Scientist: The target is BgtE-20051 from Blumeria graminis.

Target sequence: MKFIHFTKATTILSLFTSLCATQAVNDGYAMFNCHGVIFYSESVFASAAKAHSLTLGQVNHYPIEIISSTFSGQSPHRLFPMVLDTEVYQGGPLSYFFVVVDRNGREQGLVFNTQNGYQPCQLIL

Starting minibinder sequence: QFVFQFDVDEPYFREALFAVLMMMSTEEARELVEYMINEFKLTDEQQQKVIDTYEEALEEKASQ

Predicted structure:
């Protein structure tokens, strides 16, 4: 994962291939606010598709299956890690953010894993 | 691309910032924290929360 710093060019940050000037086109729209961390629609839907299509545990123990009465859609649900860029989680260090899908692969929101359990992220309208 | 739109007084602020910092390199984490401190008019207390969270992340990274 890389942090892209959209600023005037500096020697260190100018090694990156892109600036954030056109990012809305590449990422879709801002879809979830996870306590300040913004996830974009293209990343959310791509991650949800992987959560549904992969075999349970196929990527570093994910997706996982849960039984939940708090999510809409049809149980069981699956969780799959979100990443901070436009890519889909492919292994490596876990984020604390997960996409939730129902058994039909329909996205049911994002959650933030905290010491108090999974806390929902806010859908941006 | 990465966007962090934060409220330092939100209940899960420190946990969210910590999670973000753990998902980047030490240099990237320093740059993010410097950006937050320099570009937002944080109170001294809010700034201390950001710094404390950064130091916690550095300790966790060092322990791994």
């Amino acid at each position: 994962m890389k942090f892209i710093h959209f600023t005037k060019a500096t020697t260190i940050l100018s090694l990156f291939t892109s600036l954030c000037a056109t990012q809305a086109v590449n990422d879709g729209y801002a879809m979830f606010n996870c306590h300040g961390v913004i996830f974009y629609s293209e990343s959310v839907f791509a991650s949800a598709a992987k959560a549904h299509s992969l075999t349970l545990g196929q990527v570093n123990h994910y997706p996982i299956e849960i039984i939940s009465s708090t999510f809409s859609g049809q149980s069981p649900h699956r969780l799959f890690p979100m990443v901070l860029d436009t890519e889909v989680y492919q292994g490596g260090p876990l984020s604390y953010f997960f996409v939730v899908v129902d058994r039909n692969g329909r996205e049911q929101g994002l959650v933030f894993n905290t010491q108090n359990g999974y806390q929902p992220c806010q859908l941006i309208l | 691309q990465f966007v962090f739109q934060f409220d330092v007084d939100e209940p899960y602020f420190r946990e969210a910032l910590f999670a973000v910092l753990m998902m980047m390199s030490t240099e990237e984490a320093r740059e993010l924290v410097e950006y937050m401190i320099n570009e937002f008019k944080l109170t001294d207390e809010q700034q201390q929360k950001v710094i404390d969270t950064y130091e916690e992340a550095l300790e966790e990274k060092a322990s791994q």

Colleague: All structures and binding effects here are computed rather than measured, and may be mistaken.

Scientist: The first step is p.Glu10Arg, in a binder loop. The starting design has no reliable pose, so the glutamate's contacts are unknown. Would binding be unaffected?

Colleague: No, predicted binding drops. The pose remains uncertain, so contacts cannot explain why. The starting design stays as the baseline.

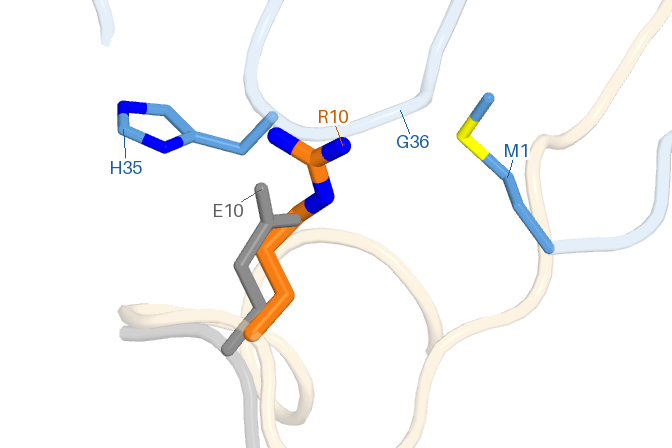
The binder's p.Glu10Arg near target Met1, His35 and Gly36, with the old side chain gray, the new one orange and target residues blue. In every panel, a dashed line is a polar contact in that particular model; a bond that most other predictions lack is treated as absent in the text.

Scientist: Does the binder bind better with p.Glu10Met + p.Tyr35Leu? Neither its Glu10 nor its Tyr35, in the second helix, has known contacts.

Colleague: No, it is predicted to bind worse. Again no dependable pose offers a reason, and the pair is dropped.

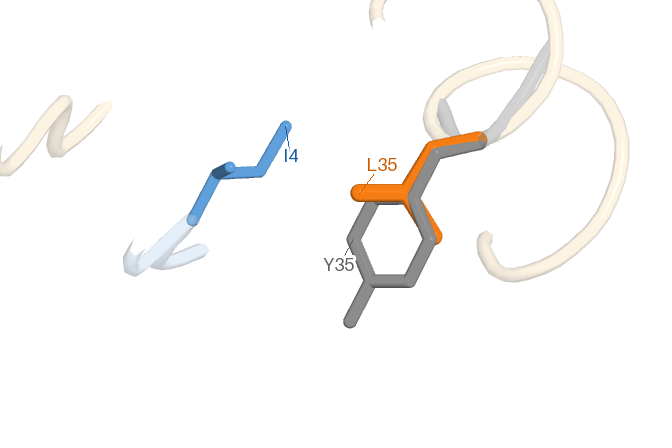
The binder's p.Tyr35Leu near target Ile4.

Scientist: Does p.Glu15Leu, in the first helix, strengthen the hold? This glutamate has no established partners either.

Colleague: Yes, modelled binding strengthens, and this becomes the baseline. A pose emerges with Leu15 against the target's Tyr96, Phe112 and Thr114. That largely nonpolar patch probably suits leucine better than a carboxylate, which is costly to strip of water.

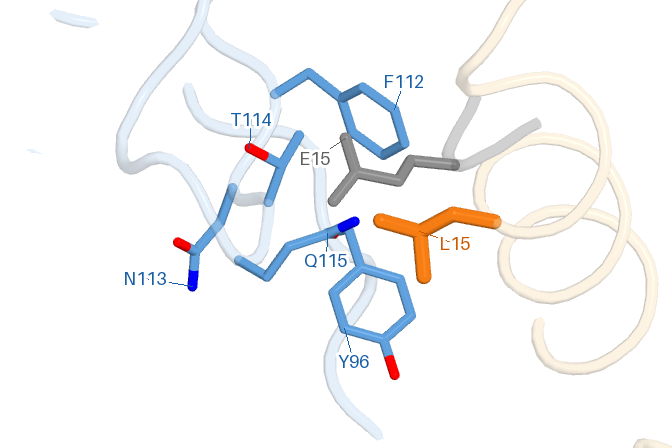
The binder's p.Glu15Leu with target Tyr96, Phe112 and Thr114.

Scientist: The binder's Phe2 touches target Phe6, Lys8 and Leu84, and its own Phe6 touches target Gly36 and Val37. Both also form backbone hydrogen bonds. How does p.Phe2Thr + p.Phe6Arg affect the favorability of binding?

Colleague: It falls steeply in the prediction, and the pose becomes unreliable. Losing aromatic packing may be responsible, though neither replacement is isolated. The baseline stands.

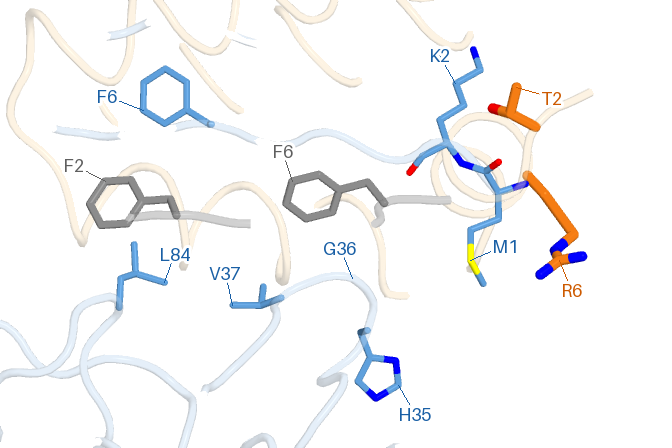
The binder's p.Phe2Thr + p.Phe6Arg with target Phe6, Gly36, Val37 and Leu84.

Scientist: The binder's Val3 contacts target His5, Ile38 and Tyr40, while Met23, in the first helix, lies against target Val83, Leu84, Ser95 and Phe97. True or false: p.Val3Tyr + p.Met23Asp would favor binding.

Colleague: False; it is expected to disfavor binding heavily, and is discarded. No trustworthy pose remains. Aspartate plausibly puts charge into a greasy site, but the bulky tyrosine could also contribute.

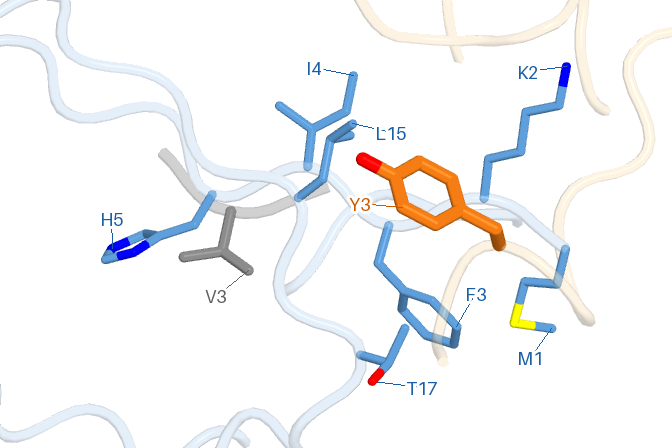
The binder's p.Val3Tyr near target Phe3, Ile4 and His5.

Scientist: Would p.Ala19Tyr make the binder better? This first-helix alanine rests on the target's Tyr96 and Phe97.

Colleague: Probably not; the prediction looks worse, with no settled pose. The helix may sit too close to those rings to admit a large side chain. Alanine stays.

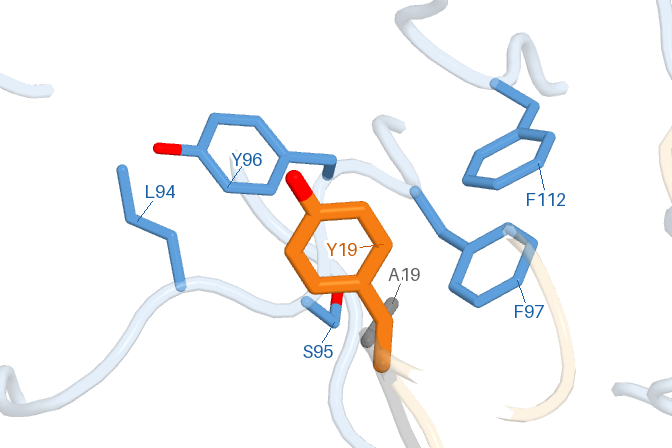
The binder's p.Ala19Tyr with target Tyr96, Phe97 and Phe112.

Scientist: Would p.Phe2Lys leave binding unaffected? The binder's Phe2 still packs against target Phe6, Lys8 and Leu84.

Colleague: No, predicted binding rises, giving a new baseline. Lys2 gives up the target's Phe6 and Lys8, keeps Leu84 and forms a salt bridge with Asp85. Its hydrocarbon stem and charged tip seem suited to those neighboring nonpolar and acidic residues.

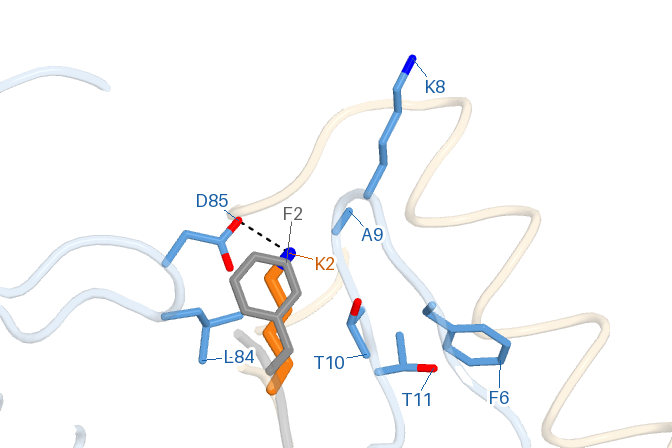
The binder's p.Phe2Lys with target Phe6, Lys8, Leu84 and Asp85.

Scientist: The binder's Tyr12, in a loop, touches target His35, Phe112, Thr114 and Gln119 and hydrogen-bonds to Asn116. Is binding better with p.Tyr12His?

Colleague: No, it is computed to be much worse, and the pose loses definition. Histidine is probably too short to supply both the packing and the hydrogen bond. Tyrosine is retained.

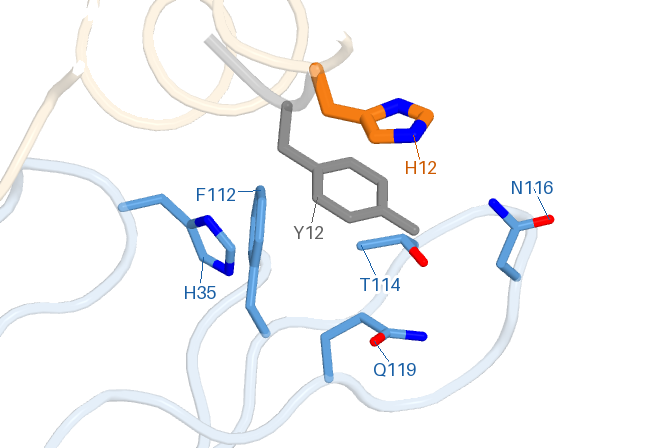
The binder's p.Tyr12His with target His35, Phe112, Thr114, Asn116 and Gln119.

Scientist: Does p.Phe6Asn + p.Met23Ala tighten the grip? The binder's Phe6 covers target Gly36 and Val37, and Met23 covers target Leu84, Ser95 and Phe97.

Colleague: No, predicted binding gets far weaker, without a credible pose. Both replacements remove hydrophobic surface, so either could be responsible. Neither is kept.

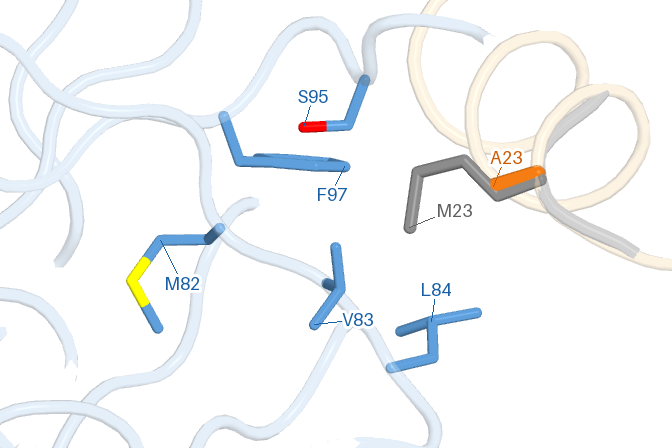
The binder's p.Met23Ala with target Leu84, Ser95 and Phe97.

Scientist: The binder's Lys2 engages target Leu84 and Asp85, while Met22, in the first helix, only grazes target Pro93. What does p.Lys2His + p.Met22Ile do to the favorability of binding?

Colleague: It goes down in the model, so the baseline holds. His2 touches the target's Leu84 and Asp85 and makes a backbone hydrogen bond with its Phe6, while Ile22 meets its Tyr96. The salt bridge disappears, which may outweigh the added contacts, though the two effects cannot be separated.

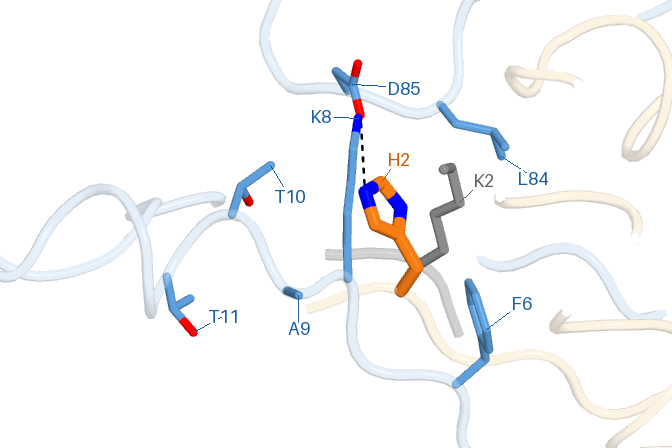
The binder's p.Lys2His with target Phe6, Leu84 and Asp85.

Scientist: The binder's Gln5 touches target Ile38 and bonds to Gly36 through the backbone. Its Val20, in the first helix, touches target Val37. True or false: p.Gln5Asn + p.Val20Leu would favor binding.

Colleague: True, as predicted, and both enter the baseline. Asn5 keeps only the backbone bond, while Leu20 reaches target Leu84 as well as Val37. The pose shifts: binder Lys2 leaves target Leu84 and gains a backbone hydrogen bond to Tyr40, and binder Ala16 meets target His35. Leucine may bridge the hydrophobic residues better, but the credit belongs to the pair.

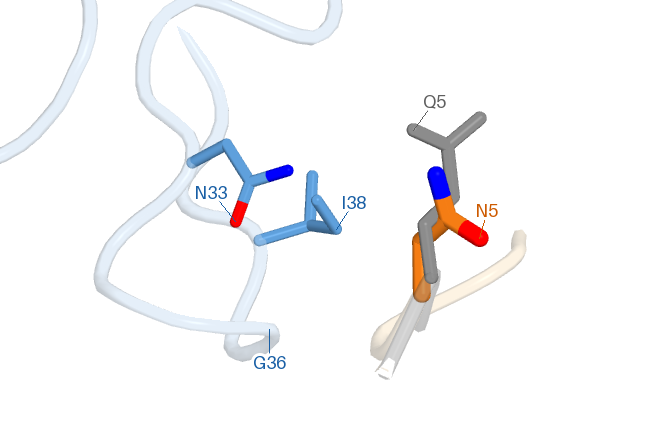
The binder's p.Gln5Asn with target Asn33, Gly36 and Ile38.

Scientist: Would p.Phe4Leu + p.Leu20Tyr + p.Tyr54Met improve the binder? Its Phe4 brushes target Gly36 and Ile38, Leu20 contacts target Val37 and Leu84, and Tyr54, in the third helix, has no consistent partner.

Colleague: Probably not; it looks much worse, with no dependable predicted pose, and is set aside. Tyrosine might crowd leucine's site, although the other replacements could disturb the binder's own fold.

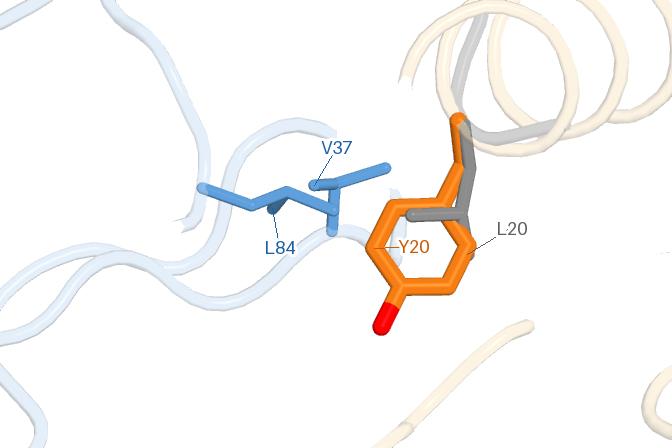
The binder's p.Leu20Tyr with target Val37 and Leu84.

Scientist: The binder's Gln1 and Glu10 pack against and hydrogen-bond to target Tyr40 and His35, respectively. Its Thr43, in a loop, makes no lasting contact. Is binding unaffected by p.Gln1Arg + p.Glu10Asp + p.Thr43Ser?

Colleague: No, expected binding rises, and all three join the baseline. Arg1 packs on target Tyr40 and forms a salt bridge with Asp27, Asp10 preserves the His35 interactions, and Ser43 still has no steady partner. The new charge pair is a plausible cause, though it is not isolated.

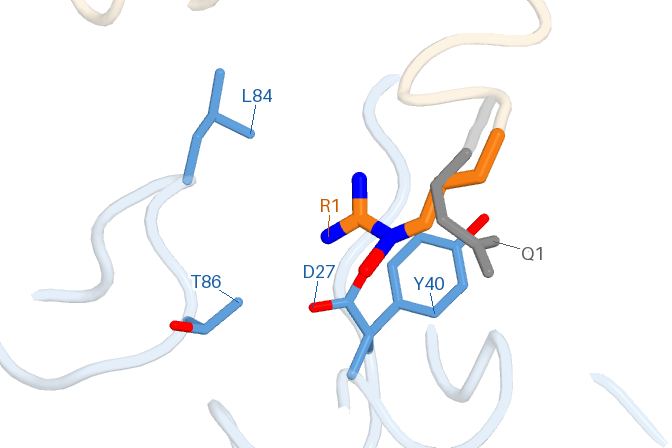
The binder's p.Gln1Arg with target Asp27 and Tyr40.

Scientist: Does p.Tyr12Met + p.Phe18Leu give better binding? The binder's Tyr12 has the contacts described earlier, and Phe18, in the first helix, leans on target Tyr96.

Colleague: No, modelled binding is far worse, so both are rejected. The pose moves. Leu18 still touches target Tyr96, and Met12 keeps target His35, Phe112 and Thr114 but loses Gln119 and the Asn116 hydrogen bond. As with histidine, that suggests tyrosine's ring and hydroxyl matter, although Leu18 may share the blame.

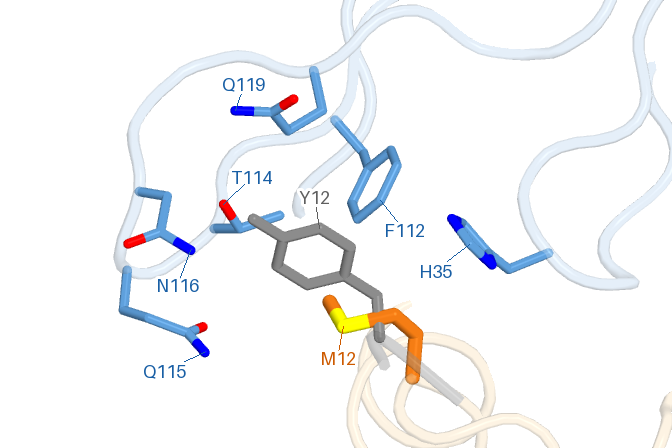
The binder's p.Tyr12Met with target His35, Phe112, Thr114, Asn116 and Gln119.

Scientist: Does p.Ala19Leu strengthen the hold? The binder's alanine still sits against target Tyr96 and Phe97.

Colleague: No, predicted binding weakens sharply and the pose becomes uncertain. Since tyrosine also fares poorly here, the likely limit is space, even for a purely hydrophobic side chain. Alanine remains.

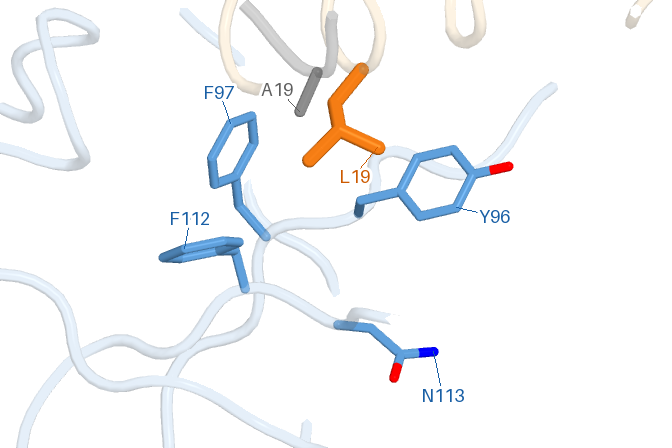
The binder's p.Ala19Leu with target Tyr96, Phe97 and Phe112.

Scientist: The binder's Arg1 engages target Asp27 and Tyr40, Asn5 bonds to the backbone of target Gly36, and Leu15 contacts target Tyr96, Phe112 and Thr114. How is binding favorability affected by p.Arg1Leu + p.Asn5Asp + p.Leu15Tyr?

Colleague: It is computed to fall a long way, leaving the baseline unchanged. Asp5 keeps the backbone bond, but Leu1 retains only target Tyr40 and Tyr15 only target Phe112. The pose shifts, and binder Tyr12 loses its hydrogen bond to target Asn116. Several losses probably add up.

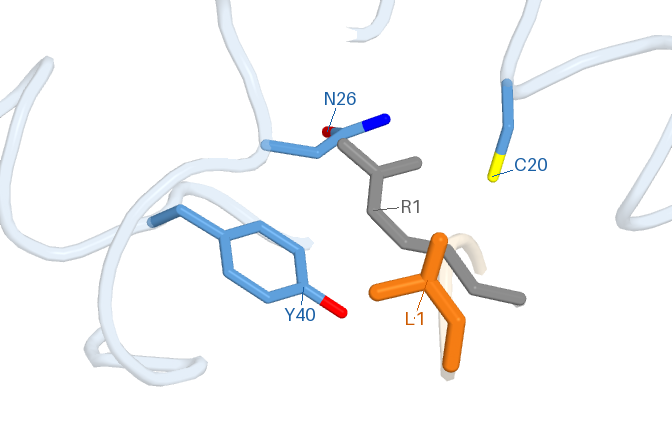
The binder's p.Arg1Leu with target Cys20, Asn26 and Tyr40.

Scientist: The binder's Arg1 pairs with target Asp27, Phe6 covers target Gly36 and Val37, and Tyr12 reaches target Asn116. True or false: p.Arg1Tyr + p.Phe6Leu + p.Tyr12Thr would favor binding.

Colleague: False; the prediction strongly disfavors it and gives no reliable pose. Removing a charge and two interface rings together probably costs too much. None carries forward.

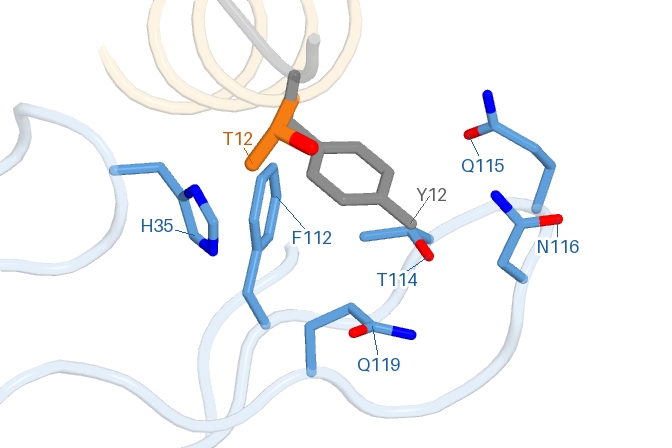
The binder's p.Tyr12Thr with target His35, Phe112, Thr114, Asn116 and Gln119.

Scientist: Would p.Val3Asn + p.Leu15Thr + p.Ala19Trp make the binder better? Its Val3 bonds to the backbone of target Ile38, while Leu15 and Ala19 together cover target Tyr96, Phe97, Phe112 and Thr114.

Colleague: Probably not; it looks far worse in the model, with no clear pose, and is dropped. Tryptophan fits the pattern of crowding at position 19, but shrinking Leu15 or replacing Val3 could also hurt.

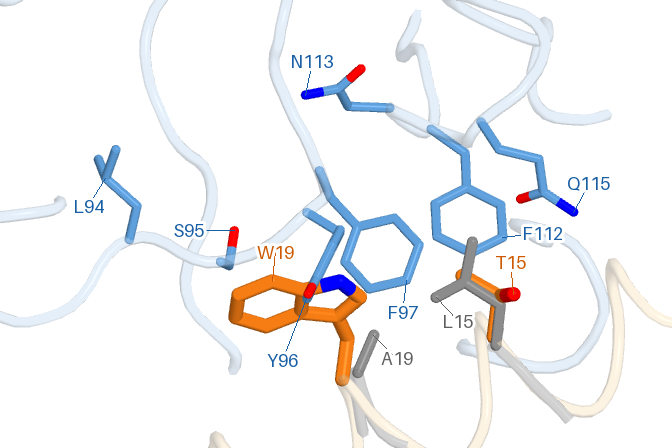
The binder's p.Leu15Thr + p.Ala19Trp with target Tyr96, Phe97 and Phe112.

Scientist: Would p.Phe4Trp + p.Asp7Asn leave binding unaffected? Both lie in the binder's opening loop, where Phe4 skims target Gly36 and Ile38 and Asp7 has no regular partner.

Colleague: No, predicted binding rises, and both are kept. Trp4 touches the same residues just as lightly, and Asn7 gains no steady contact, so these contacts do not explain the improvement.

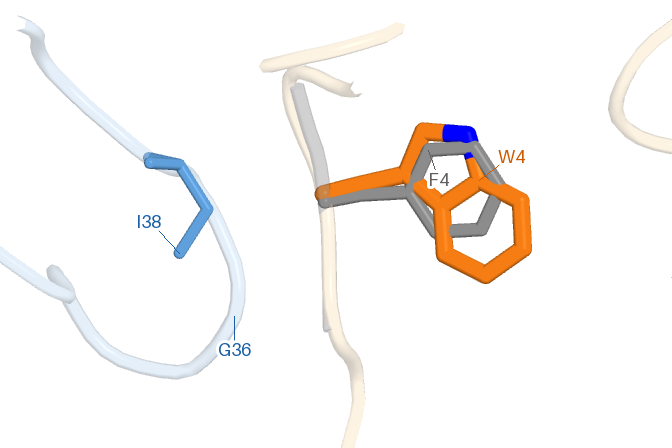
The binder's p.Phe4Trp with target Gly36 and Ile38.

Scientist: Which design is best overall?

Colleague: That last baseline, which has a confidently modelled interface and is predicted to bind far better than the start.

Its sequence is: RKVWNFNVDDPYFRLALFALLMMMSTEEARELVEYMINEFKLSDEQQQKVIDTYEEALEEKASQ

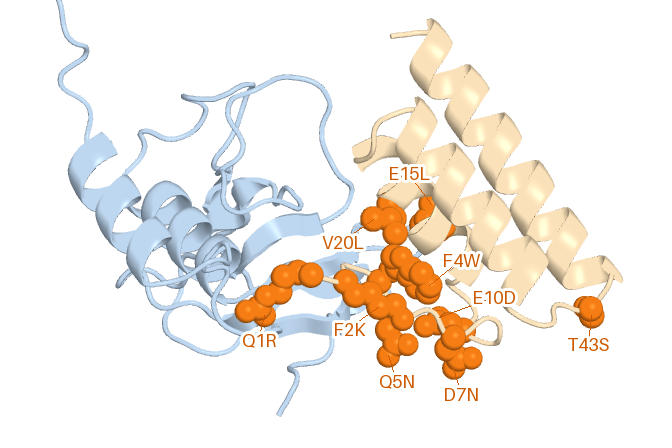
The final complex, with the target pale blue, the binder pale orange and side chains that differ from the start as orange spheres.

Scientist: What does this target want from a binder?

Colleague: The predictions favor an extended stretch along a target strand, with binder positions 2, 3 and 5 making backbone hydrogen bonds to target Tyr40, Ile38 and Gly36. They also favor a hydrophobic helix face: Leu15 on target Phe112 and Thr114, Phe18 and a small Ala19 on target Tyr96, and Leu20 and Met23 around target Leu84. Between these segments, binder Phe6 covers target Gly36 and Val37, Asp10 hydrogen-bonds to target His35, and Tyr12 supplies both packing and a hydrogen bond to target Asn116.

Positive side chains at binder positions 1 and 2 appear helpful, although neither salt bridge appears in the final model, where Arg1 bonds to the backbone of target Gly28. The predictions argue against bulk at position 19, glutamate at 15 and replacing Tyr12. They also discourage giving up hydrophobic packing at 6 and 23, though that evidence comes only from combined replacements.